Side-chain changes in a nanobody against a ferredoxin subunit

The target is the non-heme iron oxygenase ferredoxin subunit from Bacteria candidate phyla.

Target sequence: MRKFITVAQASEIKPGVPLHVEVEDEPIALFKIEGNFYAIADVCTHDGGVLTGGTVEGVVITCPRHGAKFDITTGAVLSMPAFTPVKTYETRVDNGRLQILFDE

Starting nanobody, numbered sequentially rather than by an antibody scheme: QVQLQESGGGLVQPGGSLRLSCAASGSISNIVKMGWYRQTPGNQRELVATIYSDGTTYYADSLKGRFTISRENAENTVYLQMNSLKPEDTAIYYCKYLSPKTALSFDKYWGQGTQVTVSS

Predicted structure:
């Protein structure tokens, strides 16, 4: 069953600064970009480390260790050395709370 | 099927230390996260600490500074060093490993648990 669950207060997410959260033991990176919120798995598919230590430029996050790039909005790989996309989660804001659609 | 087994639990006096370890019975490829959780009777299992393959760690706020998580990647082993133990740390401690299954999902492996009892 899929349902929206609260993962943060929307005010906790600063533009351009991703936030790491653990939701049902899944690592998730939360982003605020041009007033919109996005959520992706906080795991670089190249080496398994966290993405939230990386740099955000526009809708692109760059892995801090080997420079793999991912599209934050779709999870798509944009550059080597990764070649597997990251999981994305649908987002919404409800009464100041950032929520993701999560599959139980 | 791969199983995780904790060791290092037991009875210790307040102020004492214990080191927990966790090992897998078989091979698990590409473990991205290893972690420790604990549970007391009548309560939900709570996070203690996690460590990622790049060495990034996260700790429960209430435990920061007393517990240290580490991992040995060559042996797929995770450790929890617990110092300055208090009676409220009494719980069953579980390890958990997370590995990729597909691009869109994870395999999650739980240990069987080890009892830690802090009592004079």

All structures and effects on binding described here are computed predictions, not measurements.

The first mutant puts tyrosine in place of the binder's Leu98 and glutamine in place of Lys108, both in CDR3. Leu98 rests on target Pro27, while Lys108 bonds to the target's Glu24 backbone and pairs with Glu26. The modelled interface deteriorates sharply, with no reliable placement of the nanobody. Extra bulk or lost charge could be responsible, and the starting design remains the parent sequence.

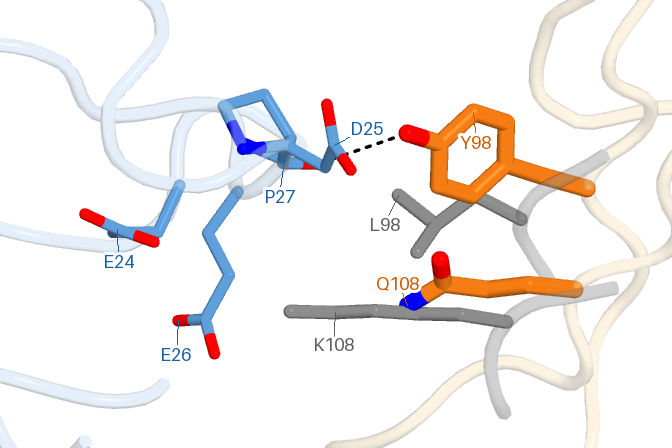
Tyrosine at 98 and glutamine at 108 near target Glu24, Glu26 and Pro27, with old side chains gray, new ones orange and target residues blue. In every panel, a dashed line is a polar contact in that particular model; the text counts only contacts that most of the models share.

In CDR2, glycine goes in place of Tyr52 and asparagine in place of Tyr58. Both rings touch target His20, and Tyr52 also meets the target's Pro27 and Val50 and hydrogen-bonds to Glu22. The predicted effect is strongly negative. No convincing complex emerges, probably because so much packing surface disappears.

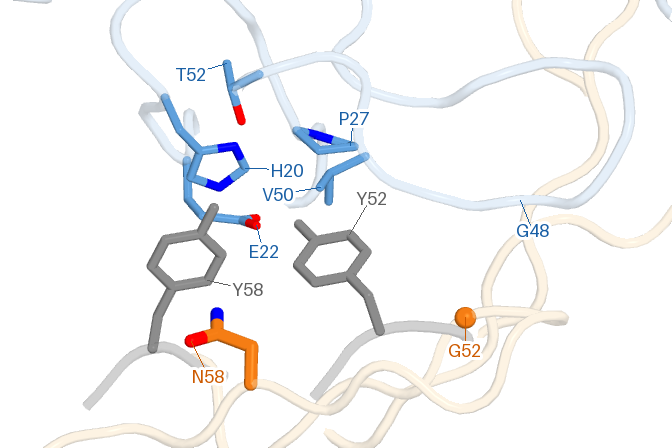
Glycine at 52 and asparagine at 58 near target His20, Glu22 and Val50.

Next comes histidine in place of that same Tyr52, with leucine in place of CDR3's Pro100, which has no consistent target contact. The modelled interface improves, and both changes enter the parent sequence. His52 retains the target's Pro27 and Val50, and Leu100 reaches Thr45. Binder Ala103 gains a backbone hydrogen bond with target Lys87, and Phe106 meets target Val43. CDR3 may be seated better, though neither change can be credited alone.

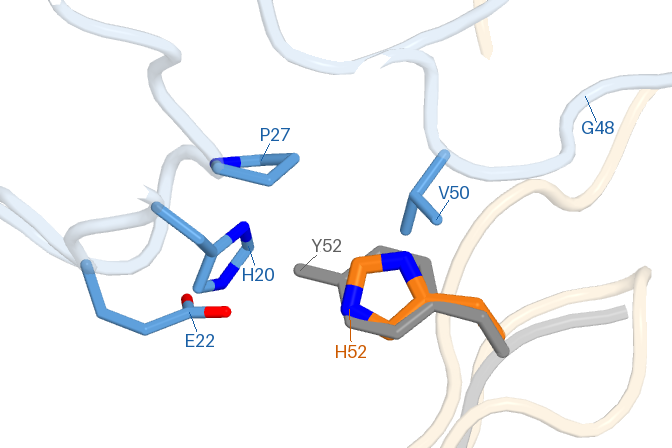
Histidine at 52 near target His20, Pro27 and Val50.

Tyrosine in place of Lys33, in CDR1, replaces a salt bridge to target Glu22 and a bond to the target's Asp25 backbone. This is expected to enhance affinity and is carried forward. Tyr33 hydrogen-bonds to Glu22 and lies against it and target Pro27. The binder's Tyr37 and Leu47 also engage Glu22, while its Tyr37 and Lys96 lose contacts with Asp25. Elsewhere, Tyr58 gains a bond to target Thr52. Tyrosine probably suits this spot because it combines a polar partner for the acid with a flat packing surface.

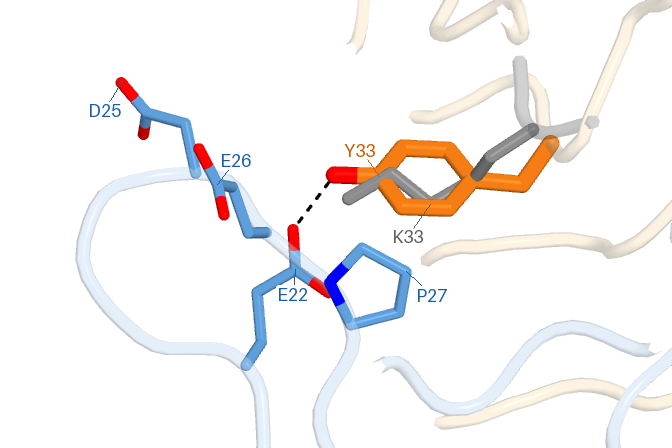
Tyrosine at 33 near target Glu22, Asp25 and Pro27.

The next mutant has serine in place of Ala103, a CDR3 residue touching target Pro85. The predicted effect is positive, so serine joins the parent sequence. It contacts target Thr84 and bonds to the Pro85 backbone, while binder Leu104 settles onto the target's Pro85 and Val86. The small hydroxyl plausibly anchors this stretch of loop.

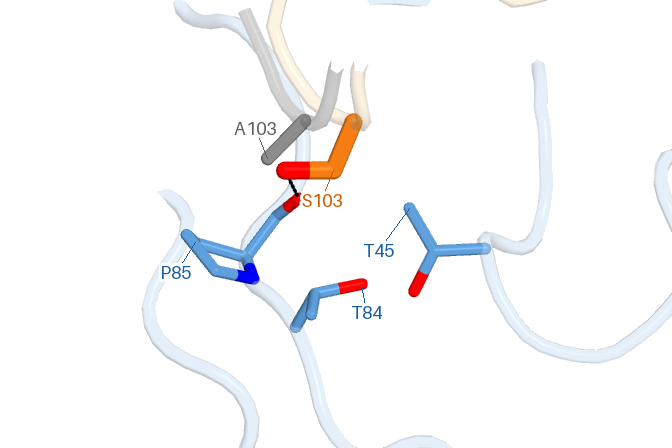
Serine at 103 near target Thr84 and Pro85.

Alanine then goes in place of both Ser103 and CDR2's Ser53, which bonds to the target backbone at Asp47 and Gly48. The modelled interface deteriorates, and the serines stay. Ala53 merely touches Gly48, and the gains made with Ser103 vanish. Undoing the previous change could explain this, leaving the cost of Ala53 uncertain.

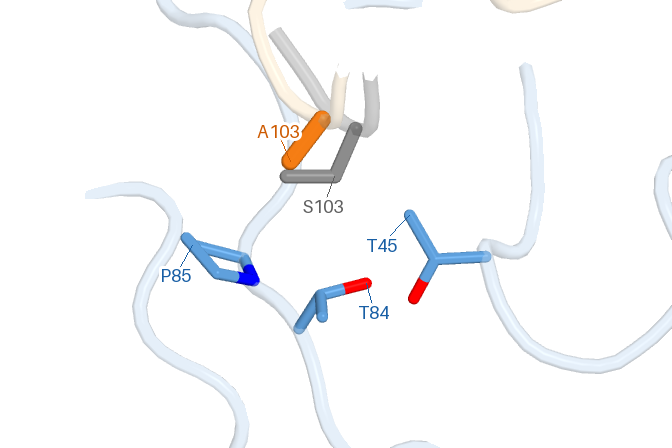
Alanine at 103 near target Thr84 and Pro85.

Leucine in place of Tyr33 is paired with serine in place of CDR2's Asp54. Tyr33 holds the target's Glu22 and Pro27, while Asp54 touches Gly49, bonds to the Val50 backbone and forms a salt bridge with Arg65. The pair is expected to reduce affinity greatly. Leu33 keeps only Pro27, and Ser54 only a neutral contact with Arg65. Either loss of polar anchoring could matter.

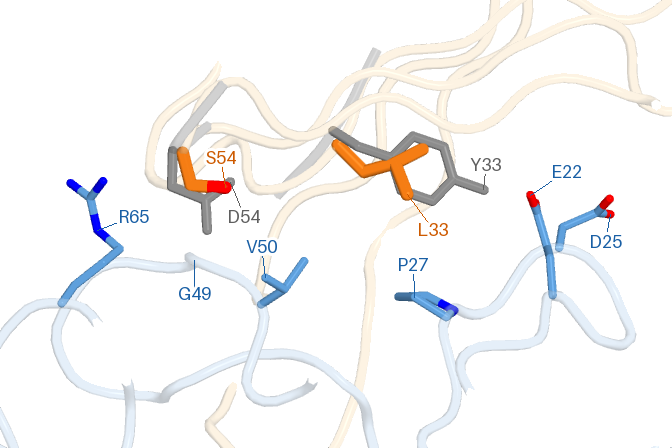
Leucine at 33 and serine at 54 near target Glu22, Pro27 and Arg65.

Another mutant carries leucine in place of Tyr58, which lies on target His20 and bonds to target Thr52. The predicted effect is strongly negative. Leucine still reaches His20 but cannot make the hydrogen bond, and its branched shape may fit less well than a ring.

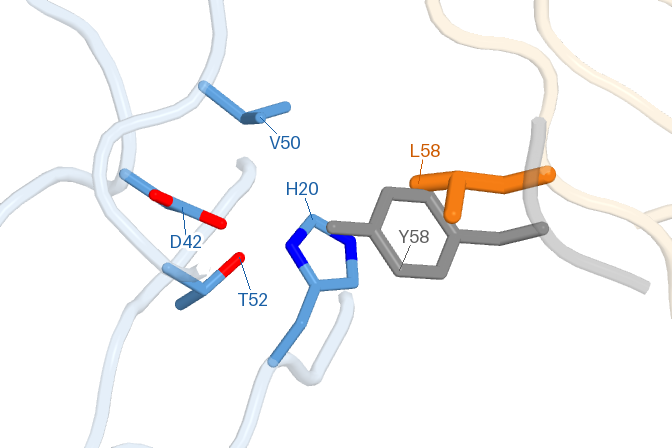
Leucine at 58 near target His20 and Thr52.

With arginine in place of Leu98, the binder's partner for target Pro27, the modelled interface deteriorates severely. The nanobody finds no dependable position. Despite the target's nearby acids, this spot seems to favor a compact, nonpolar side chain.

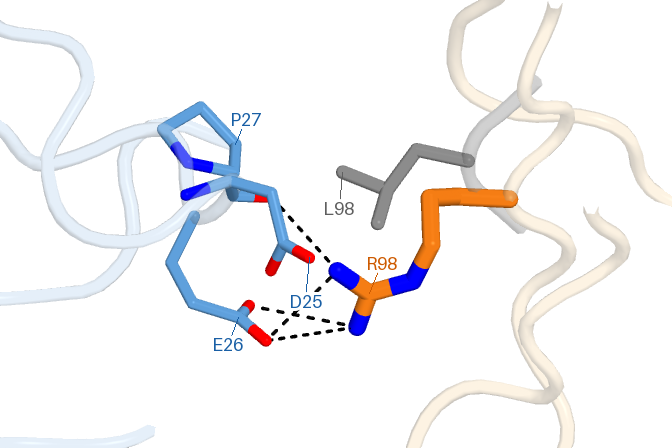
Arginine at 98 near target Asp25, Glu26 and Pro27.

Tyrosine returns in place of His52, which now rests on target Val50, alongside phenylalanine in place of Tyr58, the partner of target His20 and Thr52. The predicted effect is about neutral, and the parent sequence stands. Tyr52 touches the target's His20, Gly49 and Val50 and bonds to the Asp42 backbone, while Phe58 covers His20 and Val50. Binder Ser53 loses its backbone bonds. The ring at 58 may matter more than its hydroxyl, although the change at 52 could mask a cost.

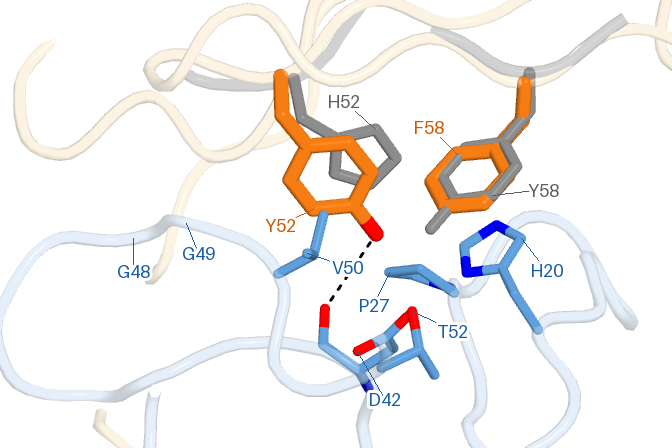
Tyrosine at 52 and phenylalanine at 58 near target His20, Asp42 and Val50.

Arginine in place of Lys96 alters a CDR3 residue that now pairs with target Glu22 and bonds to the target's Asp25 backbone. It is expected to reduce affinity substantially. Arginine pairs with Asp25 instead, and the binder's Phe106 and Trp110 lose packing contacts. Positive charge alone is apparently insufficient, and the larger group may displace its neighbors.

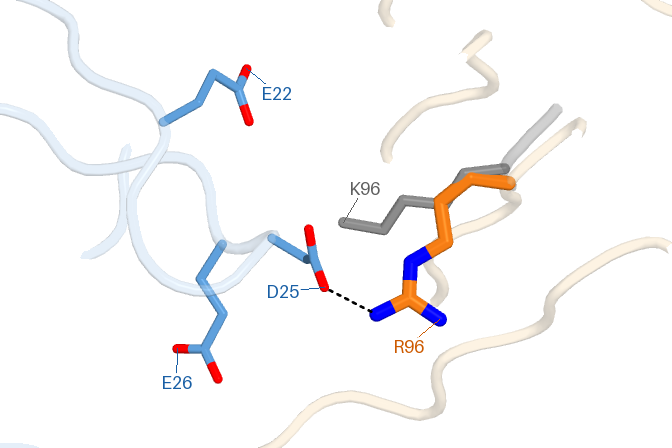
Arginine at 96 near target Glu22 and Asp25.

In CDR1, tyrosine goes in place of Val32, which sits against target Val43. The modelled interface deteriorates markedly. The ring keeps Val43 and adds target Gly48, but binder Tyr58 and Ser103 lose hydrogen bonds, and Leu100 loses its own contact with Val43. The bulk probably shifts the whole nanobody.

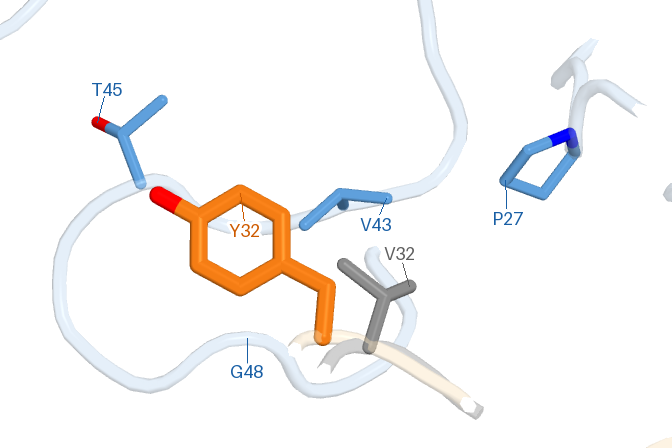
Tyrosine at 32 near target Val43 and Gly48.

Isoleucine in place of Val32, beside target Val43, comes with valine in place of Asp54, the partner of target Gly49, Val50 and Arg65. The predicted effect is strongly negative, with no trustworthy arrangement of the complex. Losing the salt bridge is a plausible cause, but crowding at 32 may contribute.

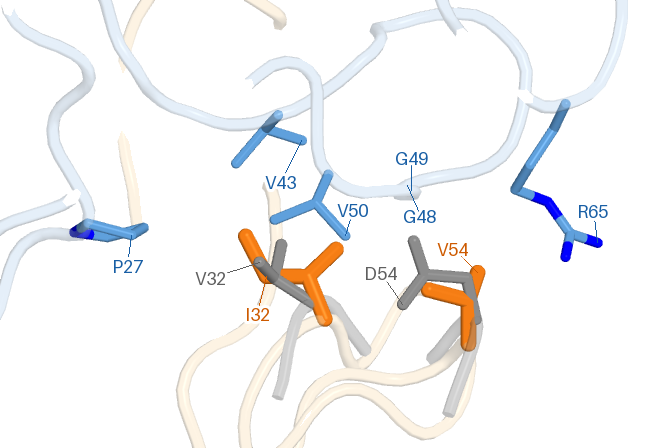
Isoleucine at 32 and valine at 54 near target Val43, Val50 and Arg65.

Asparagine in place of Tyr58 now appears alone, removing the ring that spans target His20 and Thr52. It is expected to reduce affinity greatly. Asn58 only grazes the target's His20 and Glu22, and binder Lys96 switches from Glu22 to Asp25. Together with the leucine result, this suggests that the position needs aromatic size and shape.

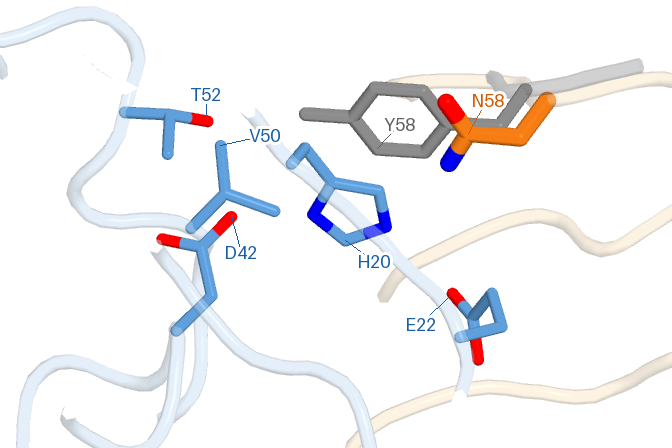
Asparagine at 58 near target His20, Glu22 and Thr52.

Glutamate in place of Lys96 reverses the charge facing target Glu22 and Asp25. The modelled interface deteriorates drastically, and no credible binding geometry remains. Repulsion from these acids is the likely reason.

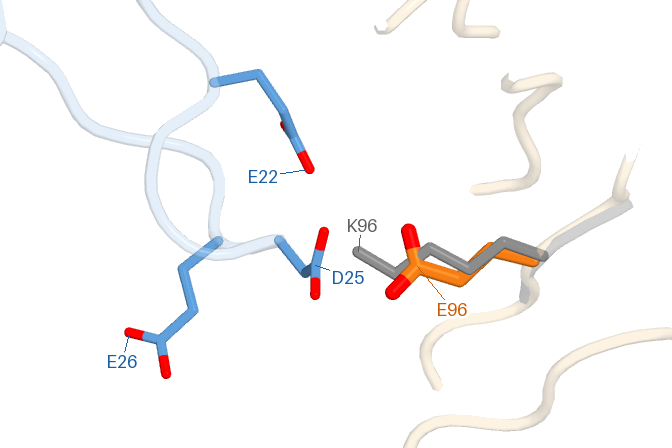
Glutamate at 96, laid onto the earlier design's pose, near target Glu22, Asp25 and Glu26.

Proline in place of Ser53 changes the residue bonded to the target's Asp47 and Gly48 backbone. The predicted effect is strongly negative. Proline hardly reaches Gly48, and neighboring Asp54 loses its bonds to target Val50 and Arg65. With a rigid ring and no hydrogen-bond donor, it probably distorts CDR2.

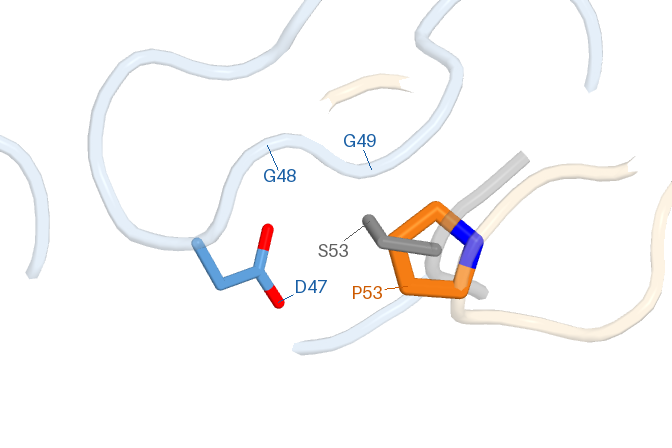
Proline at 53 near target Asp47, Gly48 and Gly49.

Asparagine in place of CDR3's Phe106 removes a ring nestled among the target's Glu26, Pro27, Ala41 and Val43. This is expected to reduce affinity sharply. The model cannot place the nanobody with confidence, presumably because a small polar group leaves this largely nonpolar patch uncovered.

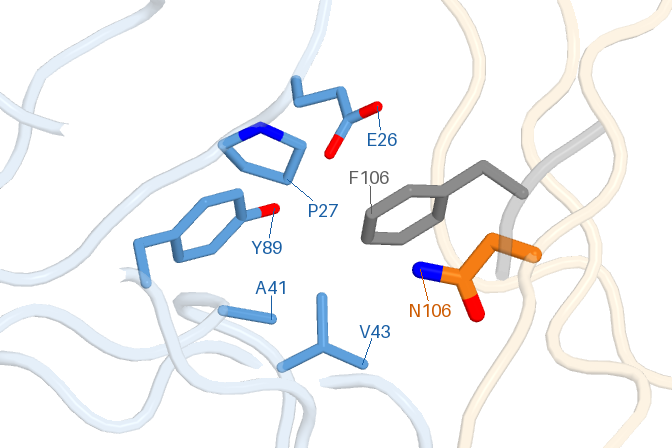
Asparagine at 106 near target Glu26, Pro27, Ala41 and Val43.

The best design is therefore the parent sequence carrying Tyr33, His52, Leu100 and Ser103. Its interface is confidently modelled and predicted to be far better than the starting one.

Final sequence: QVQLQESGGGLVQPGGSLRLSCAASGSISNIVYMGWYRQTPGNQRELVATIHSDGTTYYADSLKGRFTISRENAENTVYLQMNSLKPEDTAIYYCKYLSLKTSLSFDKYWGQGTQVTVSS

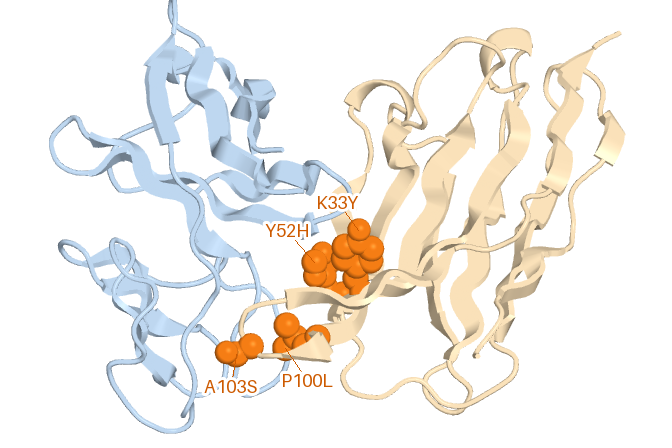
The final complex, with the target pale blue, the binder pale orange and side chains that differ from the start as orange spheres.

The predictions favor a binder that meets the target's Glu22 and Asp25 with tyrosine at 33 and lysine at 96, and covers its Pro27 and Val43 patch with Val32, Leu98 and Phe106. They favor an aromatic ring at 58 against target His20, and serines at 53 and 103 to bond with the target's backbone. Asp54 opposite target Arg65 and Lys108 opposite target Glu26 look worth keeping, as do His52 and Leu100, though each was changed only alongside another residue. The predictions disfavor extra bulk at 32, arginine at 96 or 98, negative charge at 96, proline at 53, and smaller nonaromatic side chains at 58 or 106.